Shaping a minibinder to the surface of VirK

Hydrophobic side chains sit close to charged ones at this site on VirK, a protein from Legionellaceae. A binder has to cover the nonpolar parts of its strands and loops while leaving the polar groups beside them either a partner or access to water.

Target sequence: MKNLKLLSLTPLLLYGTVFAASPKCDNFQINIQNNLADDLVVSTIRLVGAEIQPKTIEHIAHGTSQVFTVNNSNENVPMTGEFTLHTISLPMKTIKITYTLDNKATFCEHTDIATEGDYSAIKSRPVGGVTYTIVNQ

Starting minibinder, 65 residues: SKERDFKRISLKVEKLLRSKKPAAADDAEELREDYEQFVRDYPDDEEGVNVFRVQLKYVKKKMPQ

Predicted starting complex, target first:
Amino acid sequence: MKNLKLLSLTPLLLYGTVFAASPKCDNFQINIQNNLADDLVVSTIRLVGAEIQPKTIEHIAHGTSQVFTVNNSNENVPMTGEFTLHTISLPMKTIKITYTLDNKATFCEHTDIATEGDYSAIKSRPVGGVTYTIVNQ
Amino acid sequence: SKERDFKRISLKVEKLLRSKKPAAADDAEELREDYEQFVRDYPDDEEGVNVFRVQLKYVKKKMPQ
């Protein structure tokens, strides 16, 4: 029947949407591991060019970690992120981590821009993310 | 300025949290007033407001029961 063949081709061609793979930086995970003896207050969680979750947290207890997840819907927009933290008992002692994310053909490129302040961050690269381990200098 | 006010309040928190003594009720009340004033002065600074809310919570934990 002519109409049945046309209908099967037409719905596929007329849907207008193709399920595309998510941007490579979508669901990228940034883990902040607190290896200090004091709790960390997170004063800045900022990402320009995508969303980051959670947008706020109370703290990262000593000896624990917090994962932040990037929600990237536009692979053509470069991303710049920032975390600022301080220890609860010494609030004037801080660390600021600045980074970029960029969608590449087959992976999410994470680049450290700066680590500034009174603590150090040791970087490691698990699959699908990065870990910043906060330690004393 | 916001930076000066933030520093002033944070130094009070540092003094209370570093002390070996429990936090006095008068000092915790002063910080609560500082927090409320900061919120009035900088209502759009969600990050700073959240920081002080958390700092106050730690000071309250250090008060006598």

Two binder helices meet the site. Helix 1 lies against a target loop bearing Ile88, Leu90, Pro91 and Met92. Helix 3 crosses the target's strands at Val41, Ser43 and His86 and reaches its charged Asp39, Arg46 and Glu58. Each step makes one or more replacements in the template, meaning the best design so far, and is compared with it. All structures and effects described here come from computation, with none measured by experiment.

The first step, L31F, sharply decreases predicted affinity. Leu31, in binder helix 2, has no lasting contact with VirK, yet with phenylalanine there the binder cannot be placed reliably. The contacts do not explain this, though the larger ring may disturb the binder's own packing.

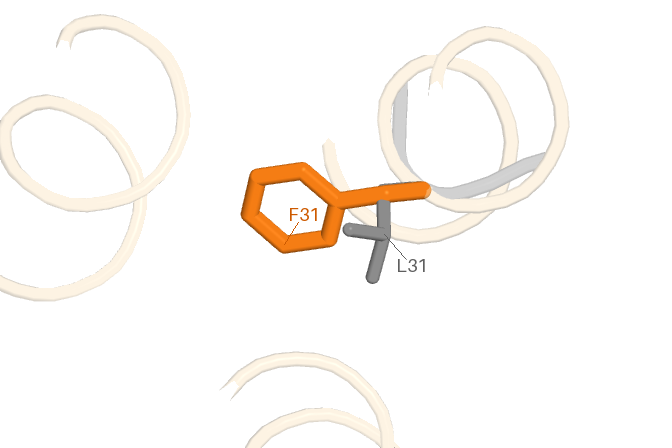
L31F overlaid on the template's pose, with the old side chain gray and the new one orange; target residues, blue in close-ups, are too distant to appear here. Here and below, any dashes link polar atoms that lie close in one sampled model; the text counts only contacts that most of the models share.

With L17E, the design ranks far worse. Binder Leu17 rests against Ile88 of the target, whereas the glutamate variant has no dependable binding mode. A carboxylate is costly to strip of water, and an isoleucine neighbour probably offers nothing in return.

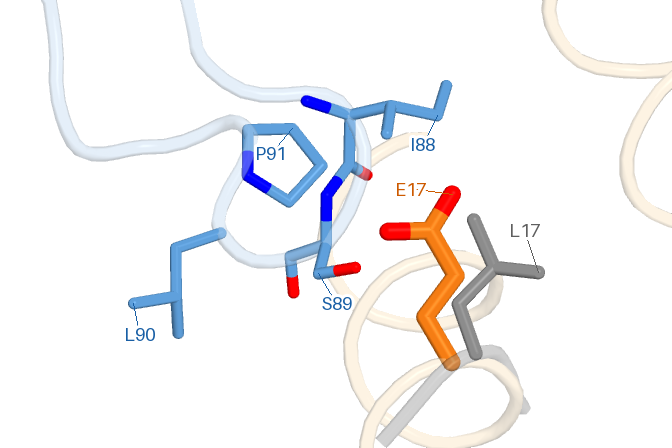
L17E overlaid on the template's pose, beside target Ile88, Ser89, Leu90 and Pro91.

R18Y makes the binder much less likely to bind, by the model. Its Arg18 lies against target Leu90, and with tyrosine no clear arrangement of the complex emerges. Arginine's flexible chain may follow this loop more easily than a rigid ring can.

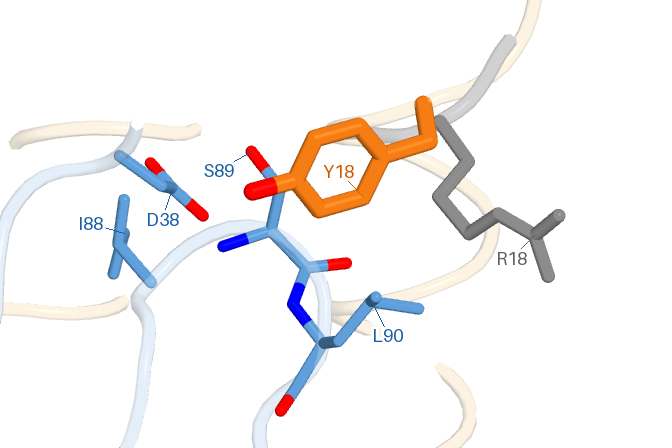
R18Y overlaid on the template's pose, near target Asp38, Ile88, Ser89 and Leu90.

The paired replacement V51L/M63L greatly increases predicted affinity. In helix 3, Val51 touches target Val41, Ser43 and His86; leucine keeps Val41 and His86 and trades Ser43 for Pro91. Binder residue 63, in a loop, has no persistent target contact in either form. Elsewhere, binder Ser10, Leu17 and Glu47 gain contacts with target Met92, Ser89 and Thr84, respectively, while Glu47 loses its hydrogen bond to target Thr44. Leucine's longer reach toward the nonpolar proline is a plausible cause, but neither replacement is tested alone. This design becomes the template.

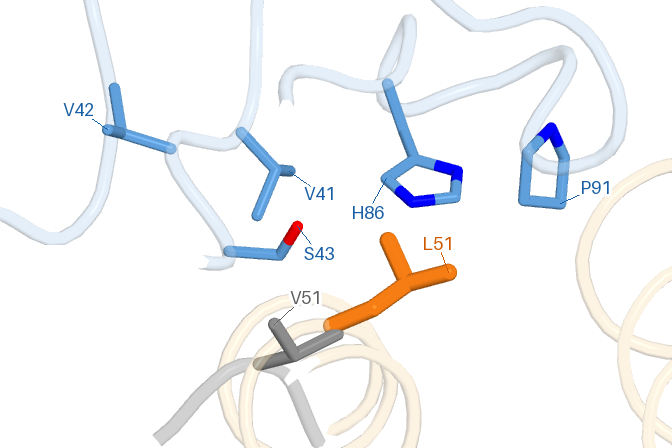
V51L among target Val41, Val42, Ser43, His86 and Pro91.

E46R/Y58W has a strongly negative predicted effect. In the template, binder Glu46 forms a salt bridge with target Arg46, and binder Tyr58 hydrogen-bonds to target Asp39 while leaning on it and on Ile88. The variant has no trustworthy placement. One replacement puts like charges together and the other removes a hydrogen-bonding hydroxyl, so either could contribute.

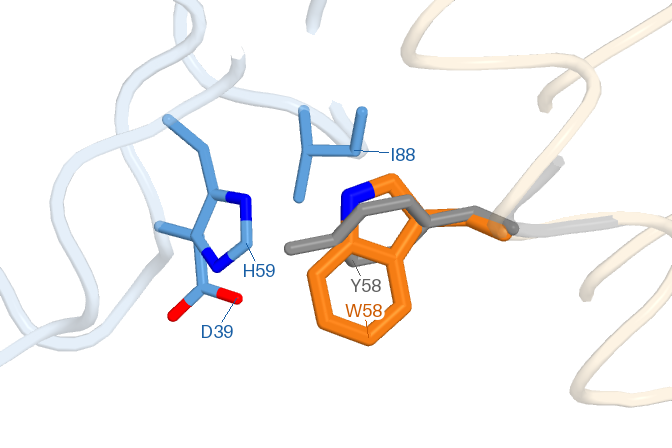
Y58W, from E46R/Y58W, overlaid on the template's pose near target Asp39, His59 and Ile88.

After S10E, the modelled interaction gets much weaker. The binder's small Ser10 fits against target Pro91 and Met92, and glutamate leaves the complex without a settled geometry. This nonpolar spot probably accepts the added length or charge poorly.

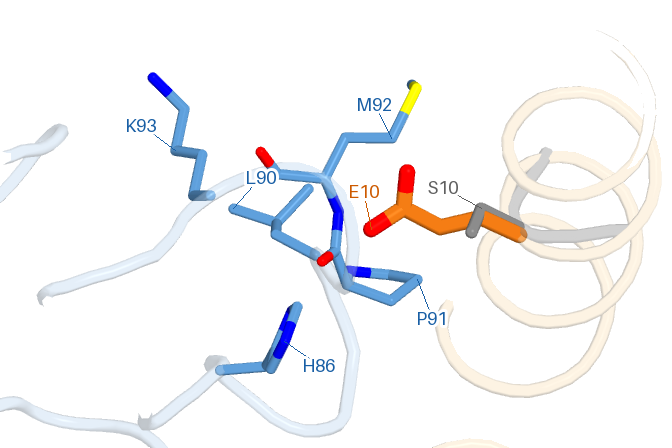
S10E overlaid on the template's pose, with target His86, Leu90, Pro91, Met92 and Lys93.

The next step, L51F/Y58W, ranks far worse. Binder Leu51 sits among target Val41, His86 and Pro91, and binder Tyr58 against Asp39 and Ile88. With both enlarged, the model finds no convincing fit. Crowding is a reasonable guess, but the pair cannot show whether phenylalanine alone would be tolerated.

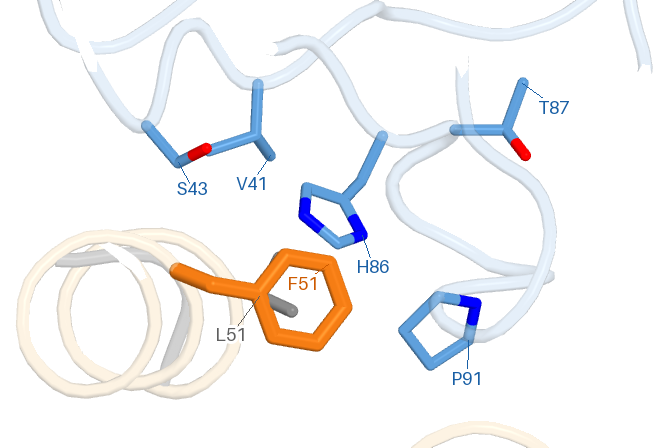
L51F, from L51F/Y58W, overlaid on the template's pose among target Val41, Ser43, His86 and Pro91.

Y58R brings a large decrease in predicted affinity. Arginine could in principle pair with target Asp39, the hydrogen-bond partner of binder Tyr58, but the variant's position on VirK is uncertain. A complementary charge apparently cannot stand in for a ring that covers target Ile88 while holding a hydroxyl toward the aspartate.

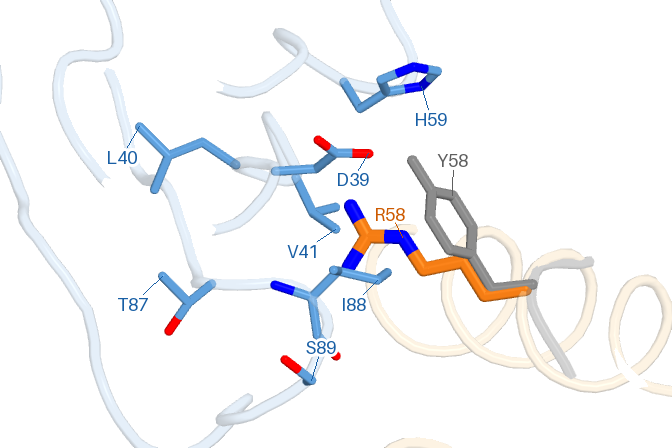
Y58R overlaid on the template's pose, near target Asp39, Val41, His59 and Ile88.

R18Y, now made in the template carrying V51L/M63L, ranks worse. Tyrosine touches target Leu90 as arginine does, and binder Val13 gains a contact with target Pro91, so the contacts give no evident reason for the loss. The penalty is milder than in the starting design, but both backgrounds favor arginine.

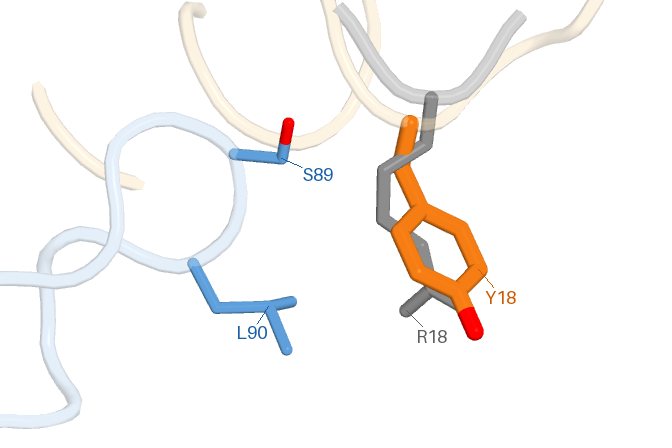
R18Y beside target Ser89 and Leu90.

With E14V, the modelled interaction gets weaker. Binder Glu14 lies against target Leu90; valine keeps that contact and adds Met92. However, binder Lys7 loses target Met92, and binder Ser10 loses both Pro91 and Met92. A local hydrophobic gain seems to come at the expense of how the rest of helix 1 sits.

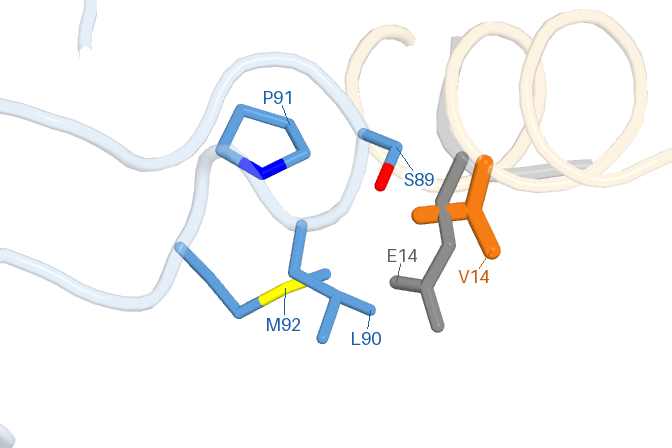
E14V with target Ser89, Leu90, Pro91 and Met92.

A23V increases predicted affinity. Residue 23 lies in a binder loop, and neither alanine nor valine is in regular contact with VirK. The contacts leave the gain unexplained, although an effect on the binder's own shape is possible. Val23 joins the template.

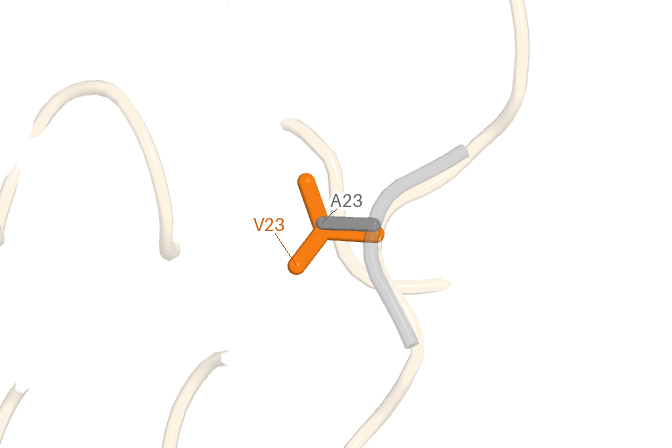
A23V in the binder, with no target residue near enough to be shown.

The predicted effect of E14W is strongly negative. Tryptophan still meets target Leu90, but binder Leu17 loses target Ser89 and binder Arg18 loses Leu90. The bulky indole may keep its neighbours off the loop. As with valine, a more hydrophobic residue at position 14 is accompanied by lost contacts elsewhere along the helix.

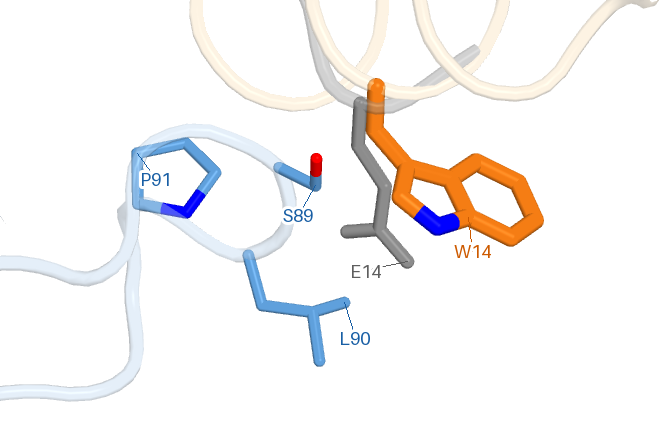
E14W beside target Ser89, Leu90 and Pro91.

V54A leaves the design much less likely to bind, by the model. Val54, in binder helix 3, touches target Val41 and Glu58, while alanine reaches only Val41. The salt bridge from binder Arg53 to target Glu58 also disappears. Valine's branches probably fill a space that helps seat the neighbouring charged pair.

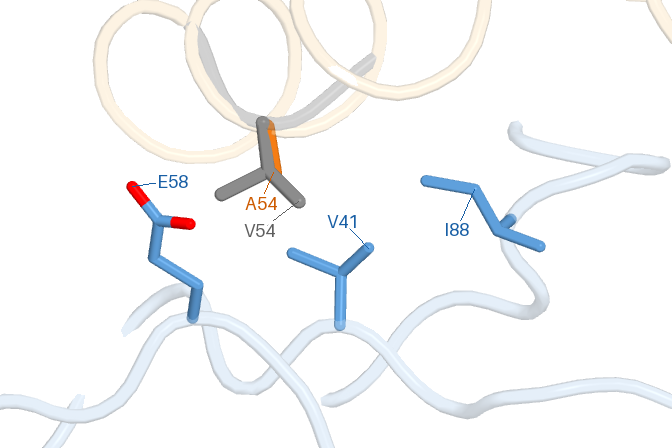
V54A with target Val41, Glu58 and Ile88.

At the same position, V54W ranks far worse. Valine's fit against target Val41 and Glu58 gives way to a complex that cannot be modelled with confidence. Taken with alanine, this suggests a space of limited size, which a methyl group underfills and an indole overfills.

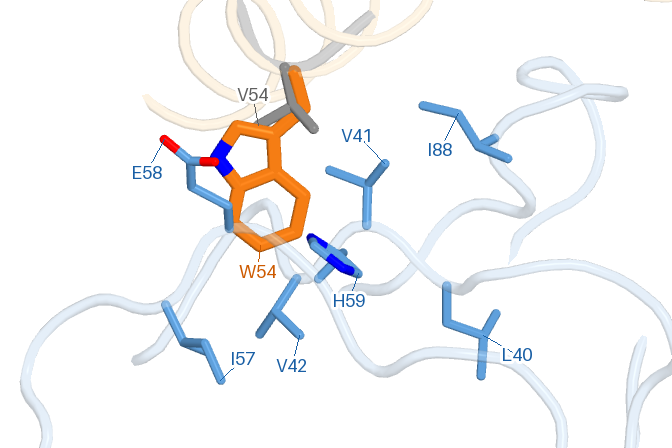
V54W overlaid on the template's pose, among target Val41, Ile57, Glu58, His59 and Ile88.

Y58E greatly weakens the modelled interaction. In the current template, binder Tyr58 hydrogen-bonds to target Asp39 and lies against Asp39, His59 and Ile88. The glutamate variant has no reliable placement, plausibly because it both removes the ring and brings a negative charge up to the aspartate.

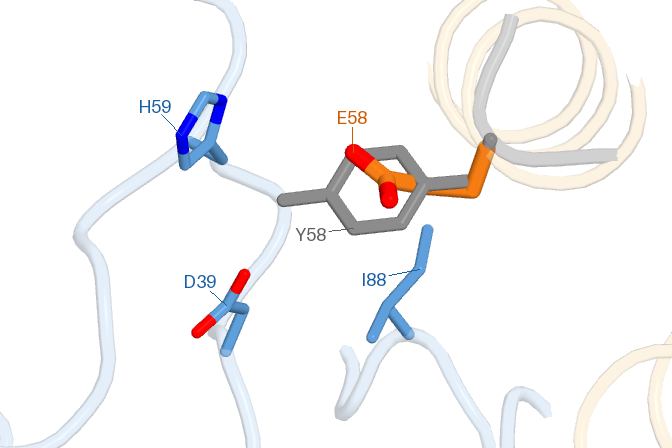
Y58E overlaid on the template's pose, near target Asp39, His59 and Ile88.

Q55A has a positive predicted effect. Binder Gln55, in helix 3, hydrogen-bonds to the backbone of target Ile88 and touches Ile88 and Pro91, whereas alanine only grazes Ile88. Meanwhile, binder Val13, Arg18 and Glu46 gain contacts with target Pro91, Ser89 and Thr44, respectively. The smaller side chain may let both helices settle better, and a hydrogen bond can be worth little once the cost of removing water is paid. Ala55 is carried into the template.

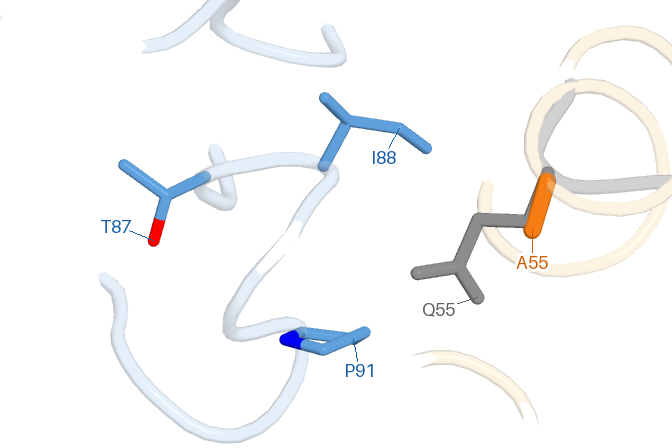
Q55A beside target Thr87, Ile88 and Pro91.

Y58W on its own decreases predicted affinity steeply. Binder Tyr58 engages target Asp39 and Ile88, but tryptophan lies against target Pro78, Met79 and Thr80, with the binder in a different pose. The indole apparently cannot reproduce tyrosine's fit and hydrogen bond. This replacement could account for the losses in both earlier pairs containing it, which leaves the separate effects of E46R and L51F unknown.

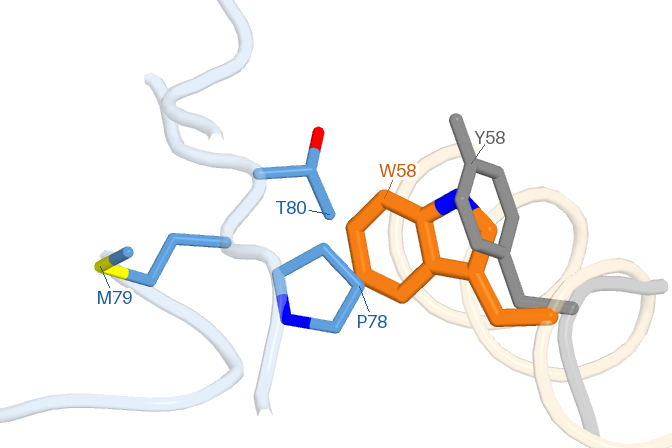
Y58W with target Pro78, Met79 and Thr80, the template binder overlaid on the variant's pose.

The best design overall carries A23V/V51L/Q55A/M63L. It ranks far better than the starting binder, and its interface is predicted with confidence.

Final sequence: SKERDFKRISLKVEKLLRSKKPVAADDAEELREDYEQFVRDYPDDEEGVNLFRVALKYVKKKLPQ

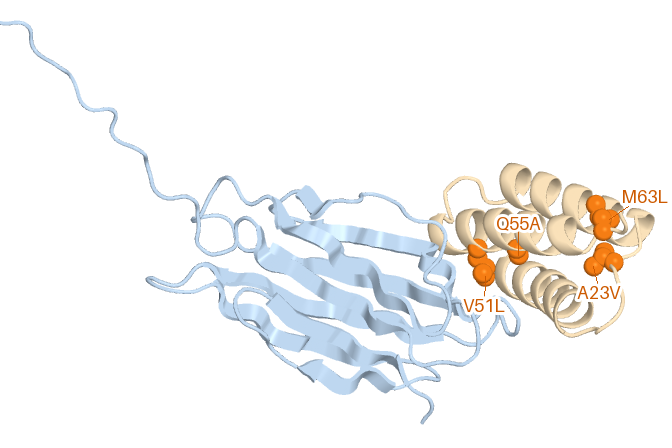
The whole final complex, with VirK pale blue, the binder pale orange and the side chains that differ from the start as orange spheres.

Against this target, the predictions favor closely sized side chains along binder helix 3: leucine at 51 to span target Val41, His86 and Pro91, valine at 54 against Val41 and Glu58, and alanine over glutamine at 55 beside Ile88. Position 58 favors tyrosine, which combines packing against target Ile88 with a hydrogen bond to Asp39. Around these, the modelled interface pairs binder Glu46 with target Arg46, and binder Arg53 and Lys57 with target Glu58, while binder Glu47 and Asn50 hydrogen-bond to target His86 and the Ser43 backbone, respectively.

On helix 1, the predictions favor a small Ser10, a nonpolar Leu17 and the long, flexible Glu14 and Arg18 along the target loop from Ile88 to Met92. Away from the interface, they prefer valine at binder position 23 and leucine over phenylalanine at 31. They argue against glutamate at 10, 17 or 58, arginine at 58, tryptophan at 14, 54 or 58, tyrosine at 18, valine at 14 and alanine at 54. In the model, this surface rewards a close fit more than added bulk or hydrophobicity.